# Antibody Fv variants against a Sphingomonadales secreted protein

Target, a secreted protein from Sphingomonadales (possibly one domain of it): MSRAMNLALPEAEVKQICLSQGVSISAIEPLHSGGTRLICTTPAGAEEMRLRLRSHIIDGAVTRHRFYRPPGAQGGY

Starting heavy and light chains, each numbered sequentially: VH: QVQLQESGPGLVKPSETLSLTCTVSGFSVSSYFNHWVRQAPGKGLEWLGVIFGNGKTHYNTPFTSRLTISVDTSKNQFSLKLSSVTAADTAVYYCARGMSAVPDHWGQGTLVTVSS VL: EIVLTQSPDFQSVTPKEKVTITCRASQSVFIFLHWYQQKPDQSPKLLIKHISTSMSGIPSRFSGSGSGTDFTLTINSLEAEDAATYYCQQDDSNPITFGQGTKLEIK

Backbone model:
Amino acid sequence: MSRAMNLALPEAEVKQICLSQGVSISAIEPLHSGGTRLICTTPAGAEEMRLRLRSHIIDGAVTRHRFYRPPGAQGGY
Amino acid sequence: QVQLQESGPGLVKPSETLSLTCTVSGFSVSSYFNHWVRQAPGKGLEWLGVIFGNGKTHYNTPFTSRLTISVDTSKNQFSLKLSSVTAADTAVYYCARGMSAVPDHWGQGTLVTVSS
Amino acid sequence: EIVLTQSPDFQSVTPKEKVTITCRASQSVFIFLHWYQQKPDQSPKLLIKHISTSMSGIPSRFSGSGSGTDFTLTINSLEAEDAATYYCQQDDSNPITFGQGTKLEIK
């Protein structure tokens, strides 16, 4: 299913847990509203992390950090 | 410097609503997870609930019908209301923040006594 | 709901001795087990996060260990300032819960 989840955990901790569980990270970023957005490389890895971290999943809307990009600048991460 | 300060009445009559406010500085209430924890005299710590940066709340099971945690981002405050109080609700009430469900910075606590 | 049971409830200890406090969870809490110190008339202070990671500024005499359901806080050379009540806390499952506390007093 989705490879993305929002977690009530600091980014460094999410990275360490993924490493210890052998789950590959596609993207990871801090959330402005607190916590971390994680995108796993595979749907299977995401499902494992949702199960393991189920009590830390942030339900509902979150606020991501915004980055200003001047015209012509490379966007996105 | 991160600071949290509880405020509100120290005495509440039985059956009434206990109302407390936590005023914070050094961080935004909307960017952290904000907790209420209490401690009855001579007893251990009891987690009451948390409000997330998005306004969603999670309450400890015994309090789901009586507890409301809310946030006022314009004042950088979050609040607790506990309805229908009894003497069993007499405790020191702490506000705290965390980057997770682990409170890492705590207020000084305020004693609330429920008595007629 | 995960119940955390600490042992002992109370211990009177001599300075310089090694003190161990245990915390048993009613089910596995993975790595989500933490330790707090609360001195008399003070708010709790987070000592150790995720079983064994010491918070900044915590003296090296404090250490945590364990896995699964059984966890230990160790004070390797007790100092008088360590007289306090110690709590374990889990956040593996909602609601978050604390152990009942272990009070340490100095002889």
């Amino acid at each position: 299913m989705s490879r993305a989840m929002n977690l009530a955990l600091p980014e460094a901790e999410v990275k360490q847990i993924c490493l210890s569980q052998g789950v590959s990270i596609s993207a990871i970023e801090p959330l402005h509203s607190g916590g971390t957005r994680l995108i796993c490389t595979t749907p299977a890895g995401a499902e494992e992390m949702r199960l393991r971290l189920r009590s830390h999943i942030i339900d509902g809307a979150v606020t991501r950090h915004r980055f200003y990009r001047p015209p012509g600048a490379q966007g996105g991460y | 410097q991160v600071q949290l300060q509880e405020s509100g009445p120290g005495l509440v009559k039985p059956s009434e609503t206990l109302s407390l406010t936590c005023t914070v500085s050094g961080f935004s209430v909307s960017s952290y997870f904000n907790h209420w924890v209490r401690q009855a005299p001579g007893k251990g710590l009891e987690w009451l609930g948390v409000i997330f940066g998005n306004g969603k709340t999670h309450y400890n099971t015994p309090f789901t019908s009586r507890l409301t945690i809310s946030v006022d981002t314009s004042k950088n405050q979050f609040s607790l209301k506990l309805s229908s109080v009894t003497a069993a609700d007499t405790a020191v009430y702490y506000c705290a923040r965390g980057m997770s469900a682990v409170p890492d910075h705590w207020g000084q606590g305020t004693l609330v006594t429920v008595s007629s | 709901e995960i119940v955390l049971t600490q042992s002992p409830d109370f211990q009177s200890v001599t300075p310089k001795e090694k003190v161990t406090i245990t915390c048993r969870a009613s089910q596995s809490v993975f790595i989500f087990l933490h330790w707090y110190q609360q001195k008399p008339d003070q708010s709790p202070k987070l000592l150790i996060k995720h079983i064994s990671t010491s918070m900044s500024g915590i003296p090296s005499r404090f250490s945590g260990s364990g896995s699964g359901t059984d966890f230990t806080l160790t004070i390797n050379s007790l100092e008088a300032e360590d007289a306090a009540t110690y709590y374990c806390q889990q956040d593996d499952s909602n609601p978050i819960t604390f152990g009942q506390g272990t009070k340490l007093e100095i002889k």

All structures, and all verdicts on whether a mutation strengthens, weakens or preserves binding, are computed rather than measured.

## 1. Light K49H

Q: After the light K49H mutation, does predicted binding go down?

A: Yes, it goes down. Light K49, a framework residue, forms a salt bridge with target E13. Histidine cannot be placed reliably in the model, but being shorter and mostly uncharged, it probably gives up that pairing. The starting design remains the parent sequence, on which the next variant is built.

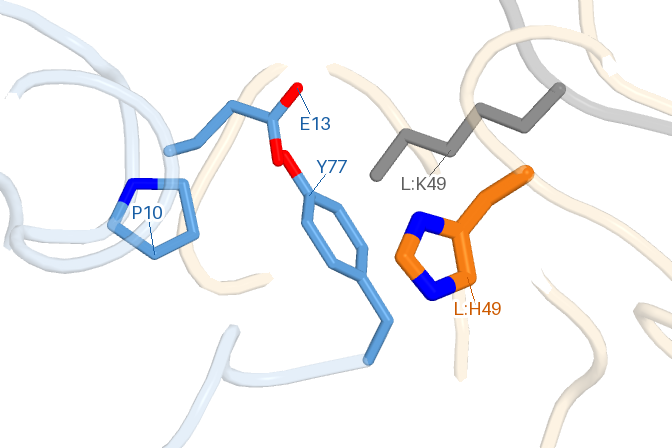
Light K49H near target P10, E13 and Y77, with the old side chain gray, the new one orange and target residues blue. Each close-up shows one of several predicted models, with close polar atoms joined by dashes; the description keeps to bonds found in a majority of the models.

## 2. Heavy K56E

Q: Consider heavy K56E. Does it raise, lower or preserve predicted binding?

A: It raises it. In CDR-H2, lysine rests against target D59. Glutamate packs against both I58 and D59 and hydrogen-bonds to the target backbone at D59 and G60, which may outweigh the repulsion from D59's negative charge.

Elsewhere, heavy N54 trades its hydrogen bond to target D59 for packing against target A61, and light D91 trades a hydrogen bond for packing at target H56. Heavy K56E joins the parent sequence.

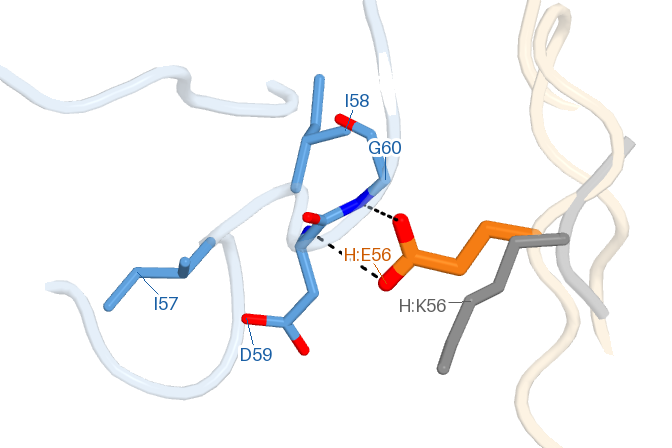
Heavy K56E beside target I57, I58, D59 and G60.

## 3. Light F30R

Q: If you try light F30R, what outcome do you anticipate?

A: A large decline in predicted binding. Light F30, in CDR-L1, lies against target I17, Q21 and R52. The arginine's position is uncertain, but the mutation removes an aromatic surface and could bring a positive charge close to target R52.

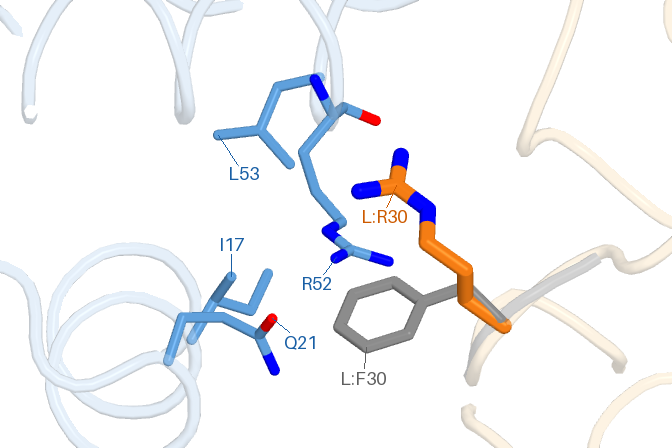
Light F30R laid onto the parent's pose, with target I17, Q21, R52 and L53.

## 4. Light F30D

Q: Does modelled binding fall after the light F30D mutation?

A: Yes, it falls sharply. Aspartate might in principle pair with target R52, but no dependable arrangement emerges. Since both charges fare badly here, losing the ring's packing is the likelier cause. The parent sequence keeps light F30.

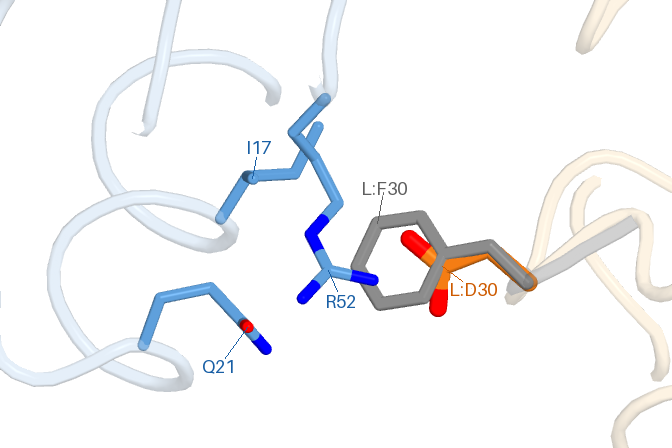
Light F30D laid onto the parent's pose, with target I17, Q21 and R52.

## 5. Light N94E

Q: Consider light N94E. Is it predicted to raise, lower or preserve binding?

A: To lower it. At this CDR-L3 position, asparagine and glutamate both only graze target S55. Elsewhere, heavy E56 loses its packing against target I58, but the local contacts do not explain the decline. The mutation is dropped.

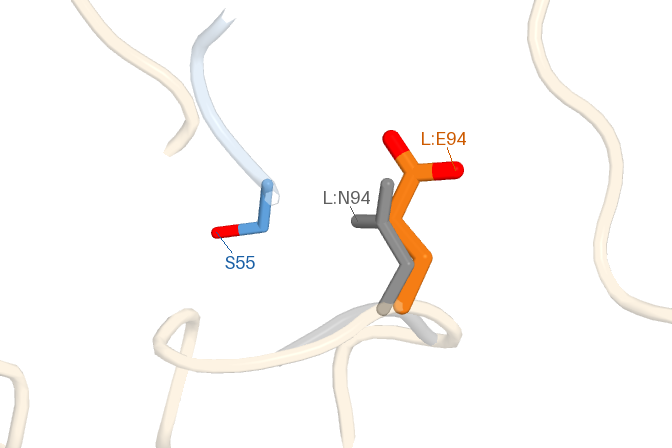
Light N94E beside target S55.

## 6. Heavy S100M

Q: What would you expect for binding from heavy S100M?

A: A steep predicted decline. Heavy S100, in CDR-H3, sits against target L9. Methionine would seem a natural partner for leucine, but it may be too long for the space that serine occupies. The model leaves its contacts unresolved.

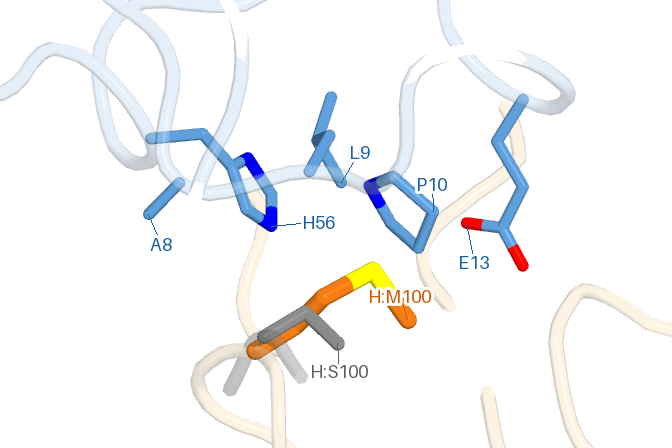
Heavy S100M among target A8, L9, P10, E13 and H56.

## 7. Light F32N

Q: After light F32N, does computed binding go down?

A: Yes, by a wide margin. The ring of light F32, in CDR-L1, nestles against target I17, L53 and H56. A small polar amide is probably a poor match for this largely hydrophobic patch, although where it would sit is unclear.

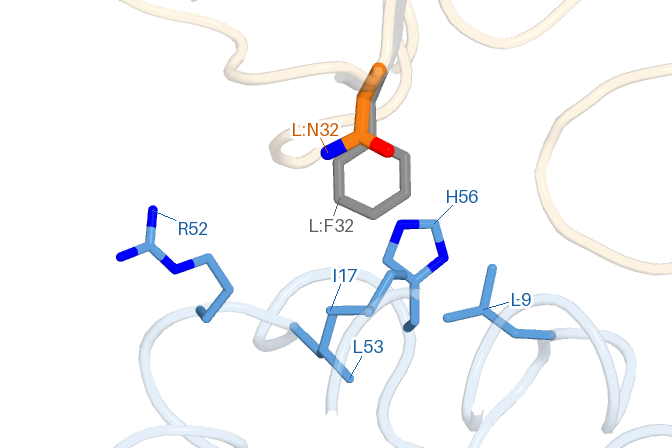
Light F32N laid onto the parent's pose, with target L9, I17, R52, L53 and H56.

## 8. Heavy S100W

Q: Consider heavy S100W. Does it raise, lower or preserve modelled binding?

A: It lowers it greatly. Serine's contact with target L9 has no reliably modelled counterpart in this variant. Flexible methionine and rigid tryptophan both do poorly, which suggests limited room, though losing the hydroxyl could also matter. Heavy S100 stays.

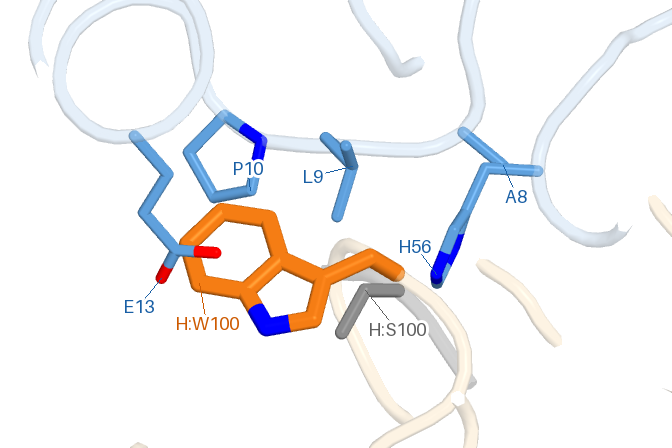
Heavy S100W laid onto the parent's pose, with target A8, L9, P10, E13 and H56.

## 9. Light F32L

Q: If you try light F32L, what do you anticipate?

A: A large drop in predicted binding, with no trustworthy placement for the leucine. Unlike asparagine, leucine is hydrophobic, so that property alone appears insufficient. Target I17, L53 and H56 may need the reach and flat face of phenylalanine, which the parent sequence retains.

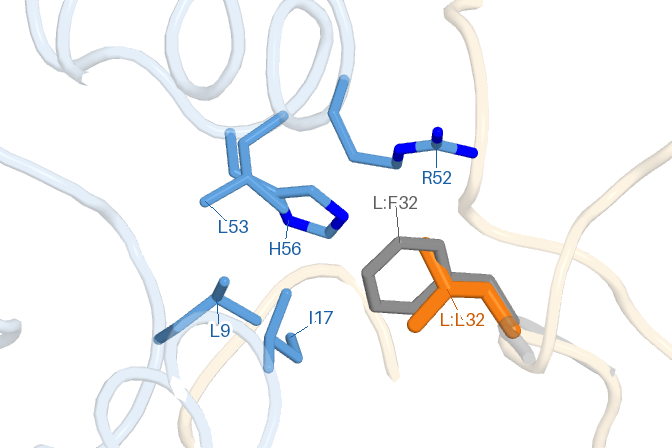
Light F32L laid onto the parent's pose, with target L9, I17, R52, L53 and H56.

## 10. Light N94L

Q: Does predicted binding weaken with light N94L?

A: No, it stays about level. Leucine packs against target S55, which asparagine only brushes, while heavy N54 loses its packing against target A61. A small polar serine probably offers leucine little hydrophobic surface to bury. The parent sequence keeps light N94.

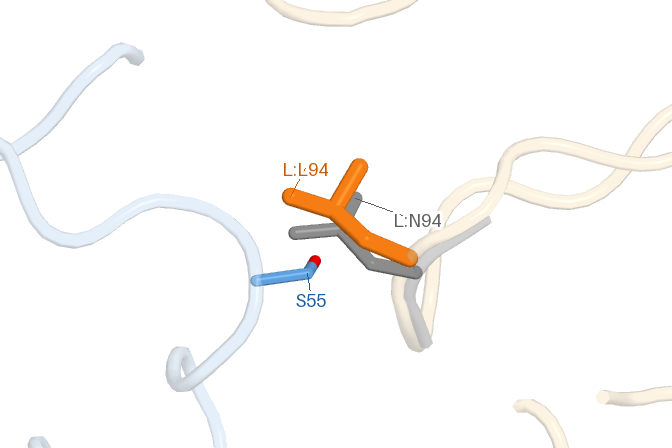
Light N94L beside target S55.

## 11. Heavy M99D

Q: Consider heavy M99D. Does it raise, lower or preserve computed binding?

A: It raises it greatly. At this CDR-H3 position, both methionine and aspartate lie against target P10. Aspartate also comes near the like charge of target E13, and heavy N54 loses its packing against target A61, so the contacts do not account for the gain. A short polar side chain may suit the loop's conformation better. Heavy M99D joins the parent sequence.

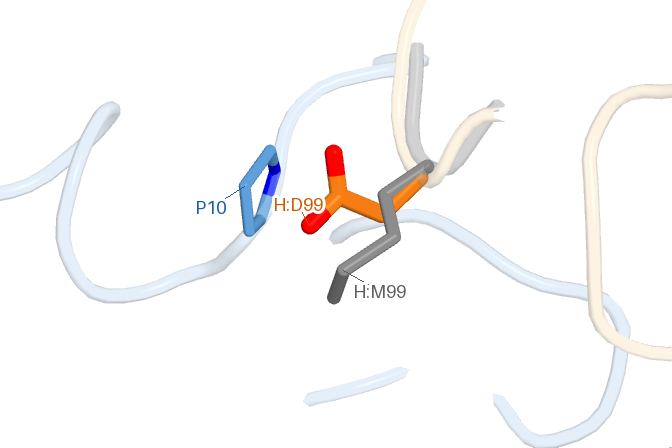
Heavy M99D beside target P10.

## 12. Heavy D99V

Q: What outcome would you anticipate from heavy D99V?

A: A large decline in modelled binding. Valine keeps the contact with target P10 and removes the negative charge near target E13, so the contacts again offer no explanation. With methionine and valine both far behind aspartate, this position seems to favor something beyond nonpolar packing. Heavy D99 stays.

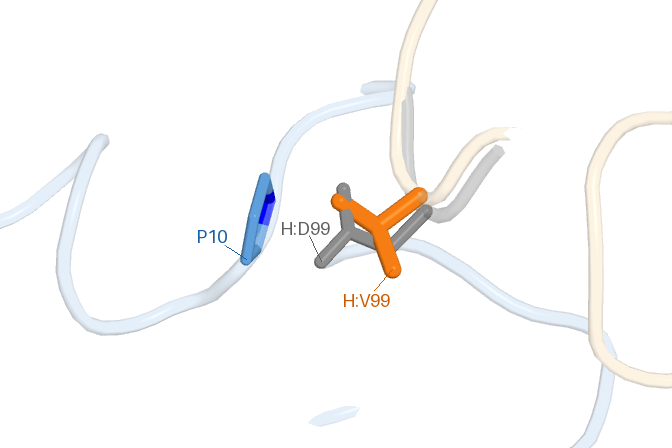
Heavy D99V beside target P10.

## 13. Heavy A101L

Q: After the heavy A101L mutation, does predicted binding go down?

A: No, it goes up instead. Alanine at this CDR-H3 position scarcely reaches target A8, whereas leucine packs against both target A8 and H56. Two hydrogen bonds disappear, one from the light D91 backbone to target H56 and one from light S93 to target R54, but the added packing appears to more than compensate. Heavy A101L is carried forward.

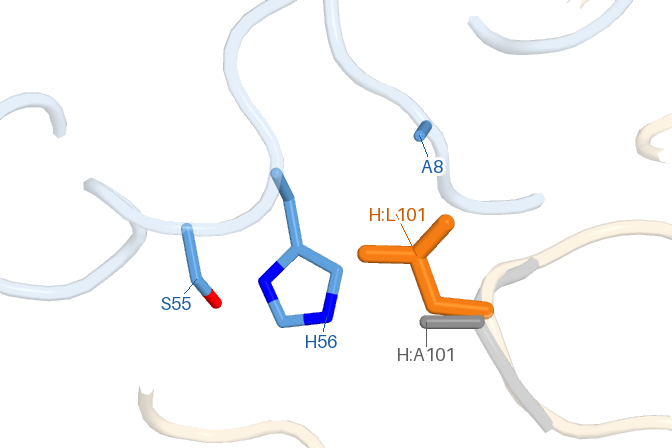
Heavy A101L near target A8, S55 and H56.

## 14. Light S93N

Q: Consider light S93N. Is it expected to raise, lower or preserve binding?

A: To preserve it, more or less. Serine at this CDR-L3 position makes only glancing contact with target S55, and asparagine merely skims target R54 and S55. Neither seems to contribute much, and the parent sequence is unchanged.

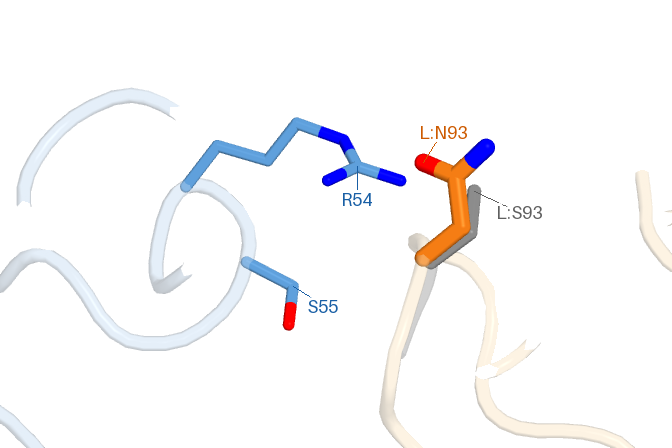
Light S93N beside target R54 and S55.

## 15. Light F32Y

Q: If you try light F32Y, what outcome do you expect?

A: A large loss of predicted binding. Tyrosine adds only a hydroxyl to the ring that meets target I17, L53 and H56, yet the model cannot settle on its position. The hydroxyl may crowd the patch or be buried without a partner. Together with the asparagine and leucine variants, this suggests a close fit to phenylalanine, which is kept.

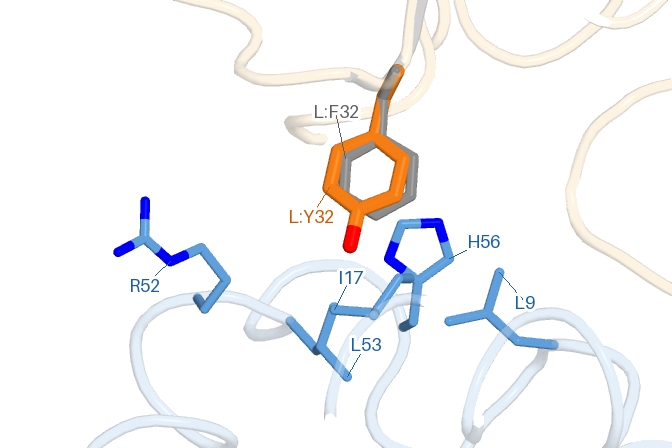
Light F32Y laid onto the parent's pose, with target L9, I17, R52, L53 and H56.

## What this target wants from a binder

The best design is heavy K56E + M99D + A101L, with the light chain unchanged. It is predicted to bind far better than the start, and its interface is modelled with confidence.

Its sequences: VH: QVQLQESGPGLVKPSETLSLTCTVSGFSVSSYFNHWVRQAPGKGLEWLGVIFGNGETHYNTPFTSRLTISVDTSKNQFSLKLSSVTAADTAVYYCARGDSLVPDHWGQGTLVTVSS VL: EIVLTQSPDFQSVTPKEKVTITCRASQSVFIFLHWYQQKPDQSPKLLIKHISTSMSGIPSRFSGSGSGTDFTLTINSLEAEDAATYYCQQDDSNPITFGQGTKLEIK

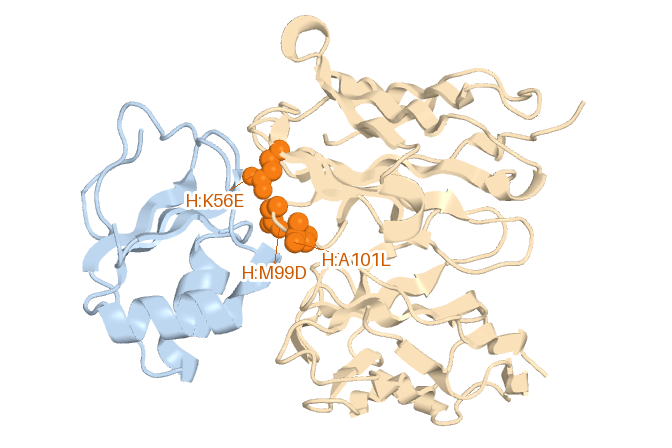
The whole final complex, with the target pale blue, the binder pale orange and heavy E56, D99 and L101 as orange spheres.

On the light chain, the predictions favor phenylalanine at positions 30 and 32, which together cover target I17, Q21, R52, L53 and H56. They also favor a positive K49 opposite target E13, to which light H50 hydrogen-bonds. Light D91 and D92, though never varied, make polar contacts with target R54, S55 and H56.

On the heavy chain, the predictions favor a different side chain at each of three neighboring CDR-H3 positions: aspartate at 99 beside target P10, a small serine at 100 against target L9, and a larger hydrophobic leucine at 101 reaching target A8 and H56. Glutamate at heavy 56 engages the target backbone at D59 and G60, while the unvaried rings of heavy F33 and F52 cover target I58.

The predictions argue against charges at light 30, even conservative replacements at light 32, histidine at light 49, glutamate at light 94, methionine or valine at heavy 99, and bulk at heavy 100.